Substitutions in a nanobody against an ABM domain-containing protein

The target was an ABM domain-containing protein from an Actinomycetes bacterium, possibly a single domain of it.

Target sequence: MTTLQASADGIDRLAEEAEAAIPVRLPGEKGILVIGDRQSGKGIAITFWEDEQAMRESEEAANKLRSEIAEGSGSEIVGVERFEVLVDQRG

Starting nanobody, numbered sequentially along the chain: QVQLVESGGGLVQAGGSLRLSCAASGSDSFLNVMGWYRQAPGKERELVAAILENGYAEYADSVKGRFTISRDNAKNTVYLQMNSLKPEDTAVYYCNFNELVRREGRIPAYSYWGKGTPVTVSS

Here is the predicted structure of the unmutated complex.
């Protein structure tokens, strides 16, 4: 999970930059969810991985991508955290 | 522009082996993923294997333990070692190169495909 702080215009750019990168799927990557609050400029990007090894092996690539998206959107990366998915019910 | 040159493939009996190669040139990416896809007659194109620059690879379940993807970053070349081939592996195999390129203020993605290399596994 990556938490970002952007301007109001920066949330749209964050989404655009994240969407543009989707075609380059990293090994073991299962998906991405990007959410934001346009009023505060806070964004959250959540990437999903097959397992912990896939996530760790892709860390360097993910860091490069994260930095480029933040720069392109005028955002600051506030934090990067890892979680195990306990419940996933979307429908 | 990235150009892909594929080699390898052909006709082989079940249980045999083949090695595919694909050399990429013209890349200016800060991040790329190379891989192999295949398409059998009447079926959709499917992922066989993909590999990061650091060597971490993902495989389709149907080829795990039989196929090995590897890459030589100095030559920008990807290889697919196919062992214990089955008639079900018969398909056209396509080299794939996906990249993110740093452009001022943006990171566009580009996807390139080889011409395809036929592989036929006879019973």
């Amino acid at each position: 999970m990556t938490t970002l702080q952007a301007s109001a215009d920066g949330i749209d750019r964050l989404a655009e930059e994240a969407e543009a990168a989707i075609p380059v799927r990293l090994p073991g990557e299962k998906g991405i969810l990007v959410i934001g609050d346009r009023q505060s400029g806070k964004g959250i990007a959540i990437t999903f991985w097959e397992d912990e090894q896939a996530m760790r092996e892709s860390e360097e690539a993910a860091n490069k991508l994260r930095s480029e998206i933040a720069e392109g959107s005028g955002s600051e990366i506030v934090g990067v955290e890892r979680f195990e998915v306990l419940v996933d019910q979307r429908g | 522009q990235v150009q892909l040159v594929e080699s390898g493939g052909g006709l082989v009996q079940a249980g045999g082996s083949l090695r595919l190669s694909c050399a990429a040139s013209g890349s200016d990416s800060f991040l790329n993923v190379m891989g192999w896809y295949r398409q059998a007659p009447g079926k959709e194109r499917e992922l066989v294997a993909a590999i990061l620059e650091n060597g971490y690879a993902e495989y389709a379940d149907s080829v795990k333990g039989r196929f090995t993807i590897s890459r030589d970053n100095a030559k920008n070349t990807v290889y697919l070692q196919m062992n214990s081939l089955k008639p079900e592996d018969t398909a056209v195999y396509y080299c794939n190169f996906n990249e993110l390129v740093r452009r001022e203020g943006r990171i566009p993605a580009y996807s390139y495909w080889g011409k395809g290399t036929p592989v036929t596994v006879s019973s």

The structures here were modeled rather than measured, so every effect on binding is a prediction.

The first design changed L to N at position 52, in CDR2, where the leucine lay against the target's P27 and S58. Recognition of the target was predicted to improve. The asparagine kept only P27, but nearby the binder's E53 gained a salt bridge to K64, and its N54 traded a hydrogen bond to the backbone of target E57 for one to E60. A polar residue probably let the loop settle better against this polar helix. This design became the template.

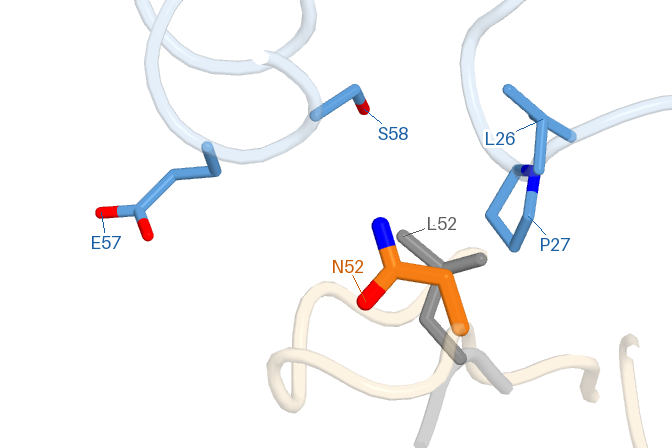
L to N at position 52 beside target P27 and S58, with the old side chain gray, the new one orange and target residues blue. These views use one predicted model apiece and draw its polar contacts as dashes; the discussion ignores those that don't recur across predictions.

Next came N to D at position 54 with A to G at position 57. The asparagine had hydrogen-bonded to the target's E60 and A61 backbone, while the alanine only grazed P27. With both applied, computed binding went up. The aspartate nestled against target E57, S58 and E60 and bonded to the backbone of E59, E60 and A61, and the binder's N52 now bonded to S58. Those bonds may have outweighed the like charge of E60, though the glycine, which made no lasting contact, could also have helped by freeing the loop. Both were carried forward.

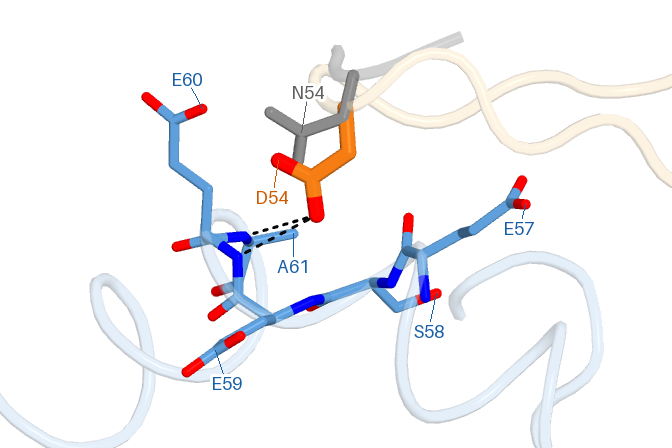
N to D at position 54, with target residues E57 through A61.

Y to L at position 56 replaced a CDR2 ring that spanned the target's loop residue P27 and helix residues Q53, A54 and E57. From what the model said, this greatly diminished binding. Leucine held A54 and E57 but lost P27 and Q53, presumably lacking the broad face to cover both loop and helix.

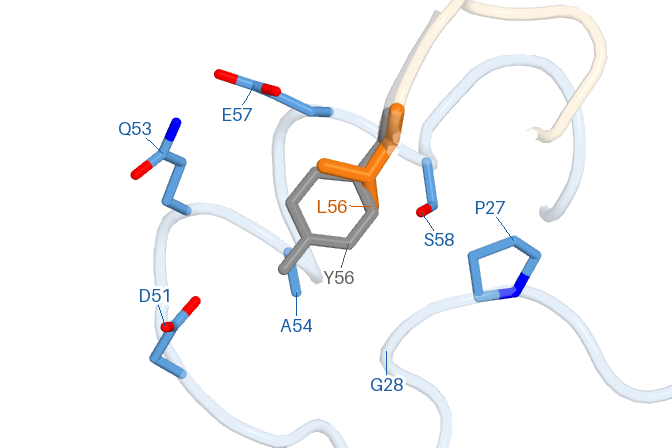
Y to L at position 56, with target P27, Q53, A54 and E57.

The same tyrosine, bridging the same loop and helix, was then changed from Y to V. Predicted binding worsened sharply. Valine reached only target E57, and the binder's N52 and D54 both lost hold of S58, suggesting that the ring also steadied its neighbors.

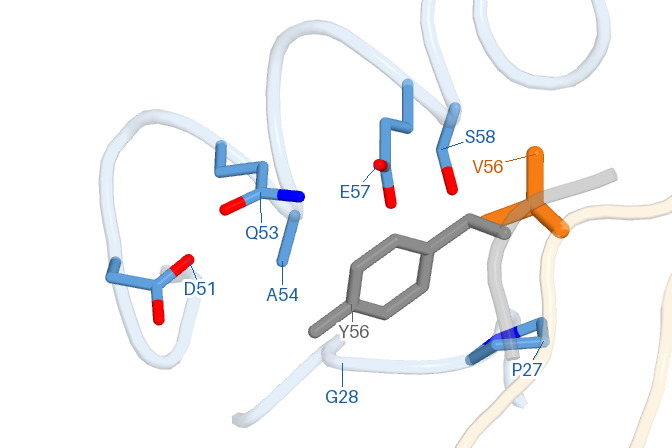
Y to V at position 56, with target P27, Q53, A54 and E57.

Another design paired E to Y at position 53 with L to Y at position 100. The glutamate had formed the salt bridge to target K64, and the CDR3 leucine had rested on target A21 and V24. Recognition was expected to deteriorate badly. The model could not place this binder reliably, so there were no contacts to interpret and neither substitution could be singled out.

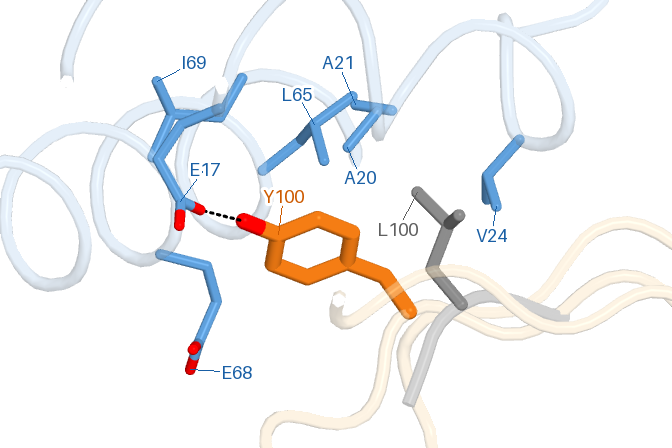
L to Y at position 100, with target A21, V24 and L65.

E to R at position 53 was then combined with L to Y at position 100, again replacing the partners of target K64 and of A21 and V24. Computed binding went far down. The arginine put a positive charge beside K64, turning attraction into likely repulsion. The tyrosine reached target L65 and hydrogen-bonded to the A21 and V24 backbone, but the binder's F30 lost L65. Either substitution could have been costly, and the template stayed as it was.

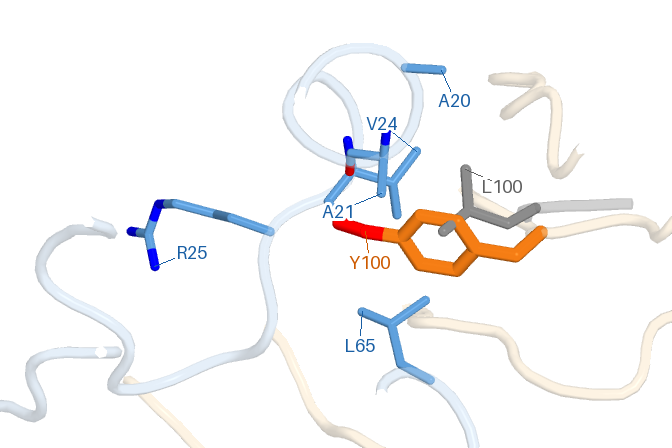
L to Y at position 100, with target A20, A21, V24 and L65.

P to K at position 108 altered a CDR3 residue with no persistent target contact. The model indicated that this likely enhanced binding. The lysine made no lasting contact either; the binder's R106 gained contact with target R13, while R102 and I107 lost some packing. The contacts did not explain the gain, although a freer backbone or added positive charge near an acidic target might have contributed. This became the new template.

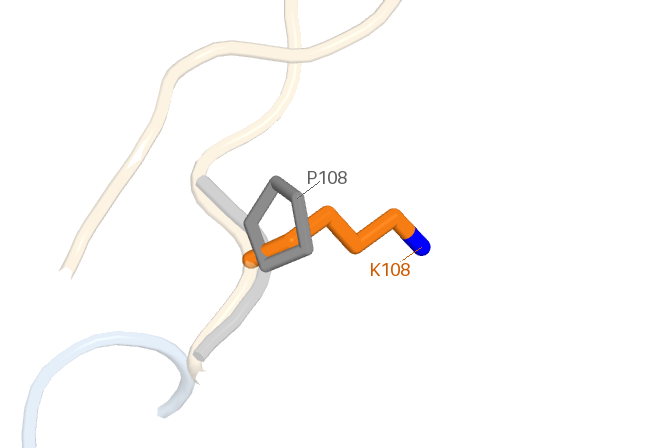
P to K at position 108, with no target residue near enough to be drawn.

E to F at position 58 came with N to Y at position 98. The binder's glutamate had formed a salt bridge to target R25, touched P27 and bonded to the G28 backbone, while the asparagine lay against V24. Modeled binding with the pair worsened. The phenylalanine contacted target P27, G28 and E50, and the tyrosine kept V24, which the binder's V33 lost. Giving up the polar bonds was a plausible cost, but neither substitution was tested alone.

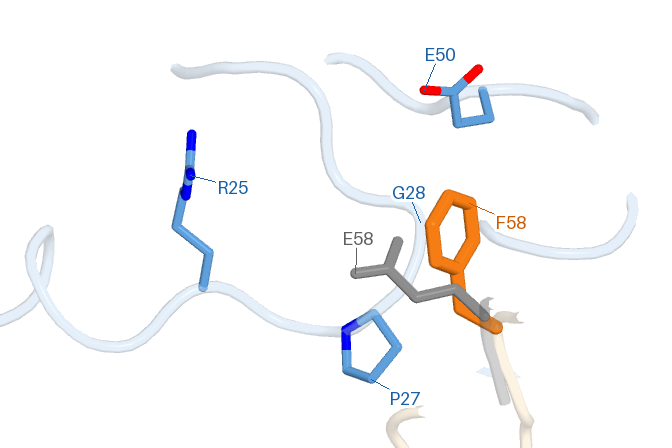
E to F at position 58, with target R25, P27, G28 and E50.

F to Y at position 30 added a hydroxyl to a CDR1 ring that sat against target L65 and E68. Recognition was predicted to deteriorate. The tyrosine kept E68 but left L65, perhaps because the more polar ring was a poorer match for the leucine.

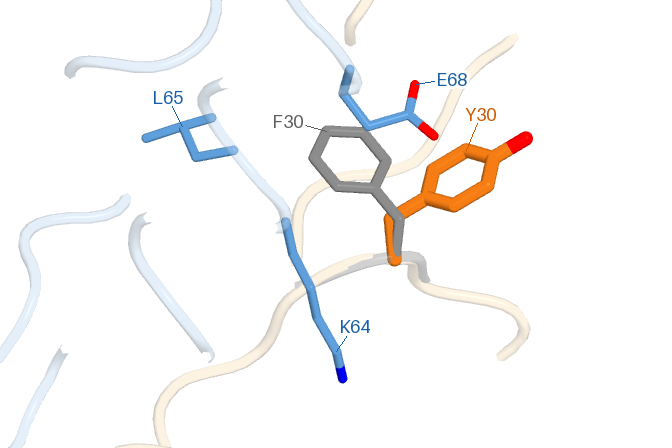
F to Y at position 30, with target K64, L65 and E68.

L to K at position 100 changed, on its own, the residue covering target A21 and V24. Computed binding went down. Like the earlier tyrosine, lysine kept those contacts, reached L65 and hydrogen-bonded to the target backbone. The new bonds apparently did not repay the cost of putting a polar group into a hydrophobic patch.

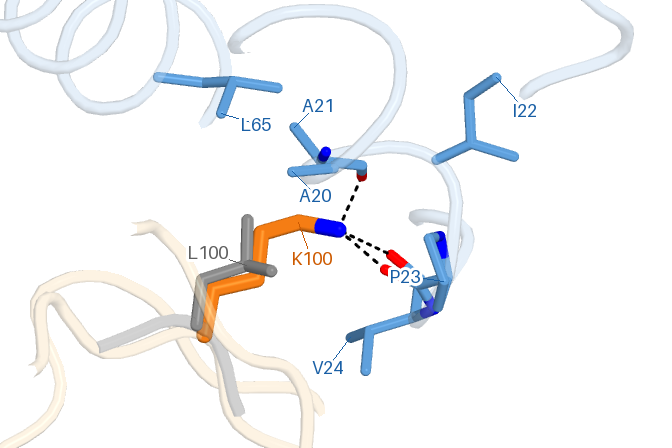
L to K at position 100, with target A21, V24 and L65.

F to D at position 30 was made together with R to Q at position 106. The phenylalanine had touched target L65 and E68, and the arginine had lain along R13 and formed a salt bridge to E16. According to the model, the pair likely diminished binding. The aspartate lost L65 and faced the like charge of E68, while the glutamine lost the bridge and merely brushed target E17. Both looked unfavorable, though their shares could not be separated.

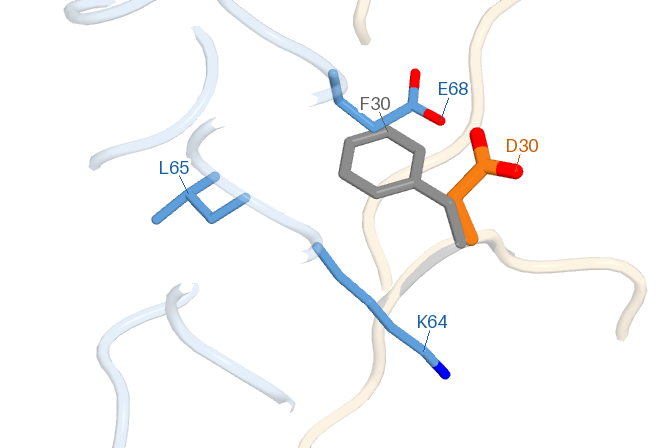
F to D at position 30, with target K64, L65 and E68.

I to F at position 51 enlarged a CDR2 residue that only skimmed target P27. Predicted binding worsened. The ring came no more into play than the isoleucine had, and the binder's D54 lost its contact with E57 and its bond to the E59 backbone. The effect was probably indirect, through the shape of the loop.

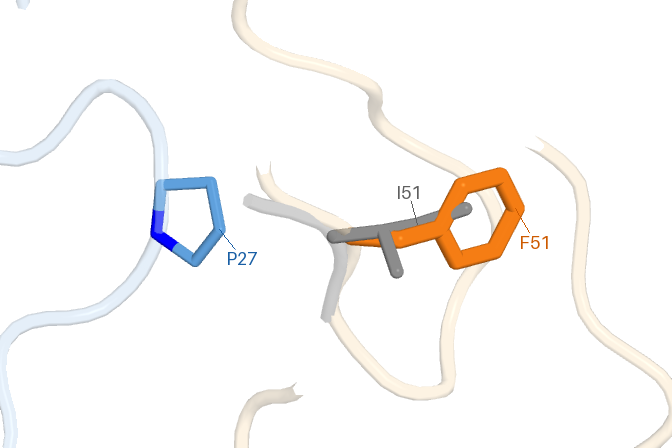
I to F at position 51, with target P27.

N to H at position 52 replaced the asparagine that touched target P27 and hydrogen-bonded to S58. Recognition was expected to continue essentially unaltered. Histidine preserved both interactions and added packing with L26 and S58, so the site seemed to tolerate either polar side chain without rewarding extra bulk. The template kept its asparagine.

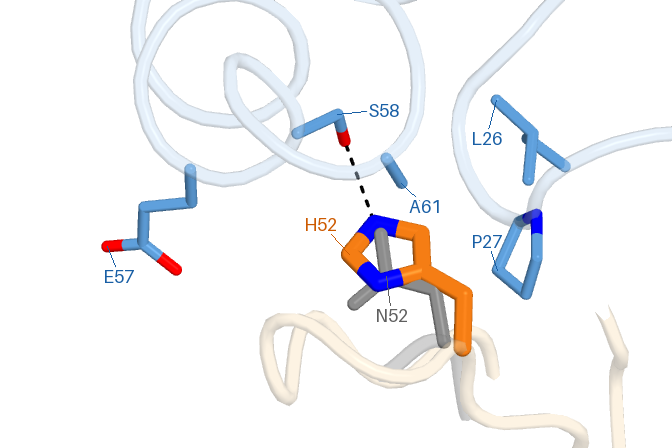
N to H at position 52, with target L26, P27 and S58.

Y to F at position 56 removed the hydroxyl from the ring spanning target P27, Q53, A54 and E57. Computed binding stayed about flat. Phenylalanine reproduced all of those contacts, which, set beside leucine and valine, pointed to the aromatic ring as the useful part. The tyrosine was retained.

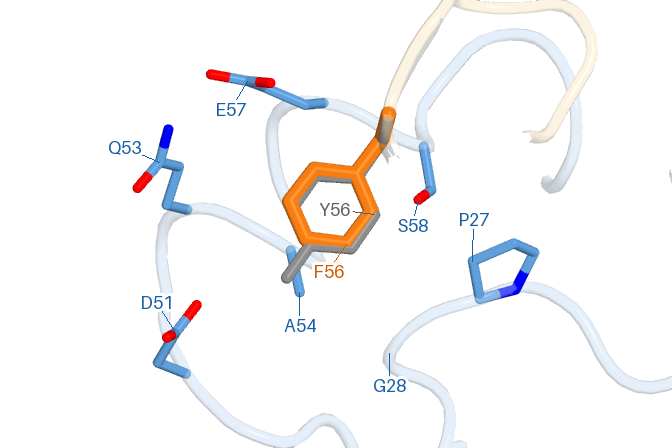
Y to F at position 56, with target P27, Q53, A54 and E57.

I to H at position 107 changed a CDR3 residue resting on the target helix at E17 and A20. From what the model said, binding likely fell a long way. Histidine hydrogen-bonded to E17 and reached E68 but left A20. The binder's F30 also lost L65, and its V33 and N98 lost V24, suggesting that the polar ring disturbed hydrophobic packing well beyond its own site.

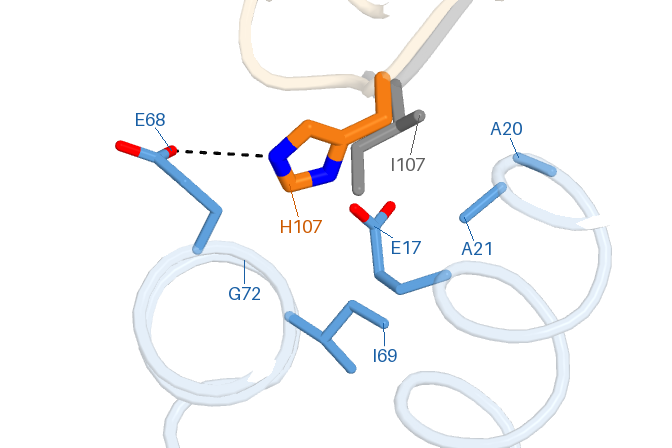
I to H at position 107, with target E17, A20 and E68.

I to P at position 51 was combined with Y to V at position 56. The isoleucine had been at the fringe of target P27, and the tyrosine had covered P27, Q53, A54 and E57. Modeled binding worsened. Proline remained peripheral, valine again reached only E57, and CDR2 lost its bonds to target S58 and K64, bringing the binder's E53 near the like charge of E60. Loss of the ring was the likeliest cause, given the earlier valine design.

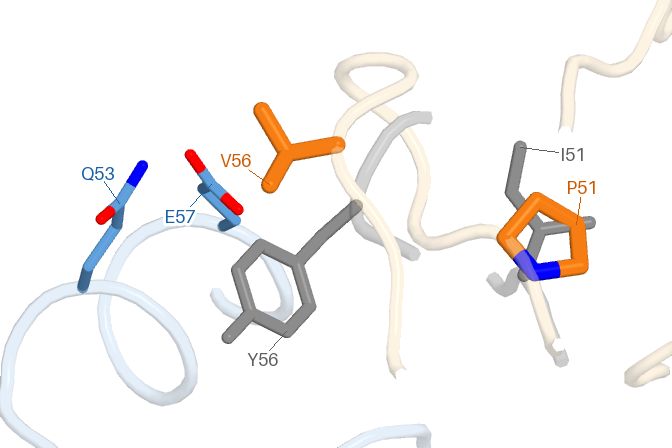
Y to V at position 56 and I to P at position 51, with target Q53 and E57 and the old binder overlaid on the new pose.

D to E at position 54 lengthened the residue that lay against target E57, S58 and E60 and bonded to the backbone of E59 through A61. Recognition was predicted to remain much the same. Glutamate made the same contacts, so either length of acid appeared to fit, and the template was left unchanged.

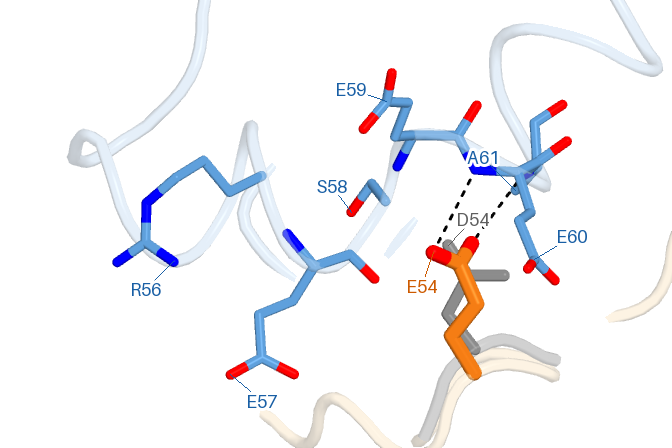
D to E at position 54, with target residues R56 through A61.

The best design overall carried L to N at position 52, N to D at 54, A to G at 57 and P to K at 108. It was predicted to bind far better than the starting nanobody, with a confidently modeled interface.

Final sequence: QVQLVESGGGLVQAGGSLRLSCAASGSDSFLNVMGWYRQAPGKERELVAAINEDGYGEYADSVKGRFTISRDNAKNTVYLQMNSLKPEDTAVYYCNFNELVRREGRIKAYSYWGKGTPVTVSS

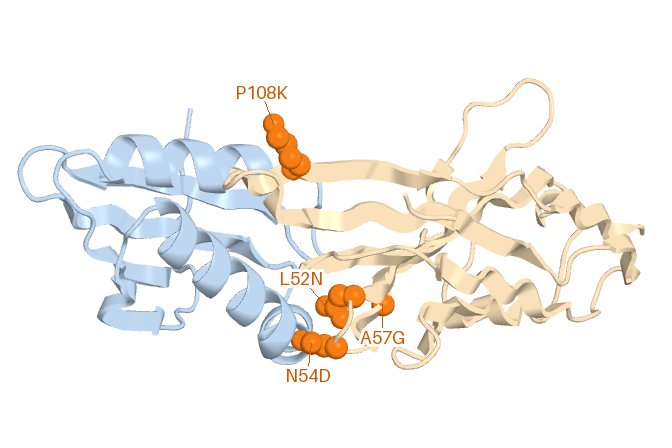
The final complex, with the target pale blue, the binder pale orange and side chains that differ from the start as orange spheres.

Against this target, the predictions favored a CDR2 with an aromatic ring at position 56, spanning the target's P27 and the adjacent helix, a polar N or H at 52 facing S58, and D or E at 54 meeting the backbone of E59 through A61. They favored hydrophobic side chains elsewhere: F30 against target L65, L100 over A21 and V24, and I107 beside E17 and A20. Lysine was preferred to proline at 108, for unclear reasons. The salt bridges from binder E53, E58 and R106 to target K64, R25 and E16 looked worth keeping, though those residues were only replaced in paired substitutions. The predictions argued against aliphatic residues at 56, a bulky ring at 51, and polar groups at 30, 100 or 107, even where they offered new hydrogen bonds.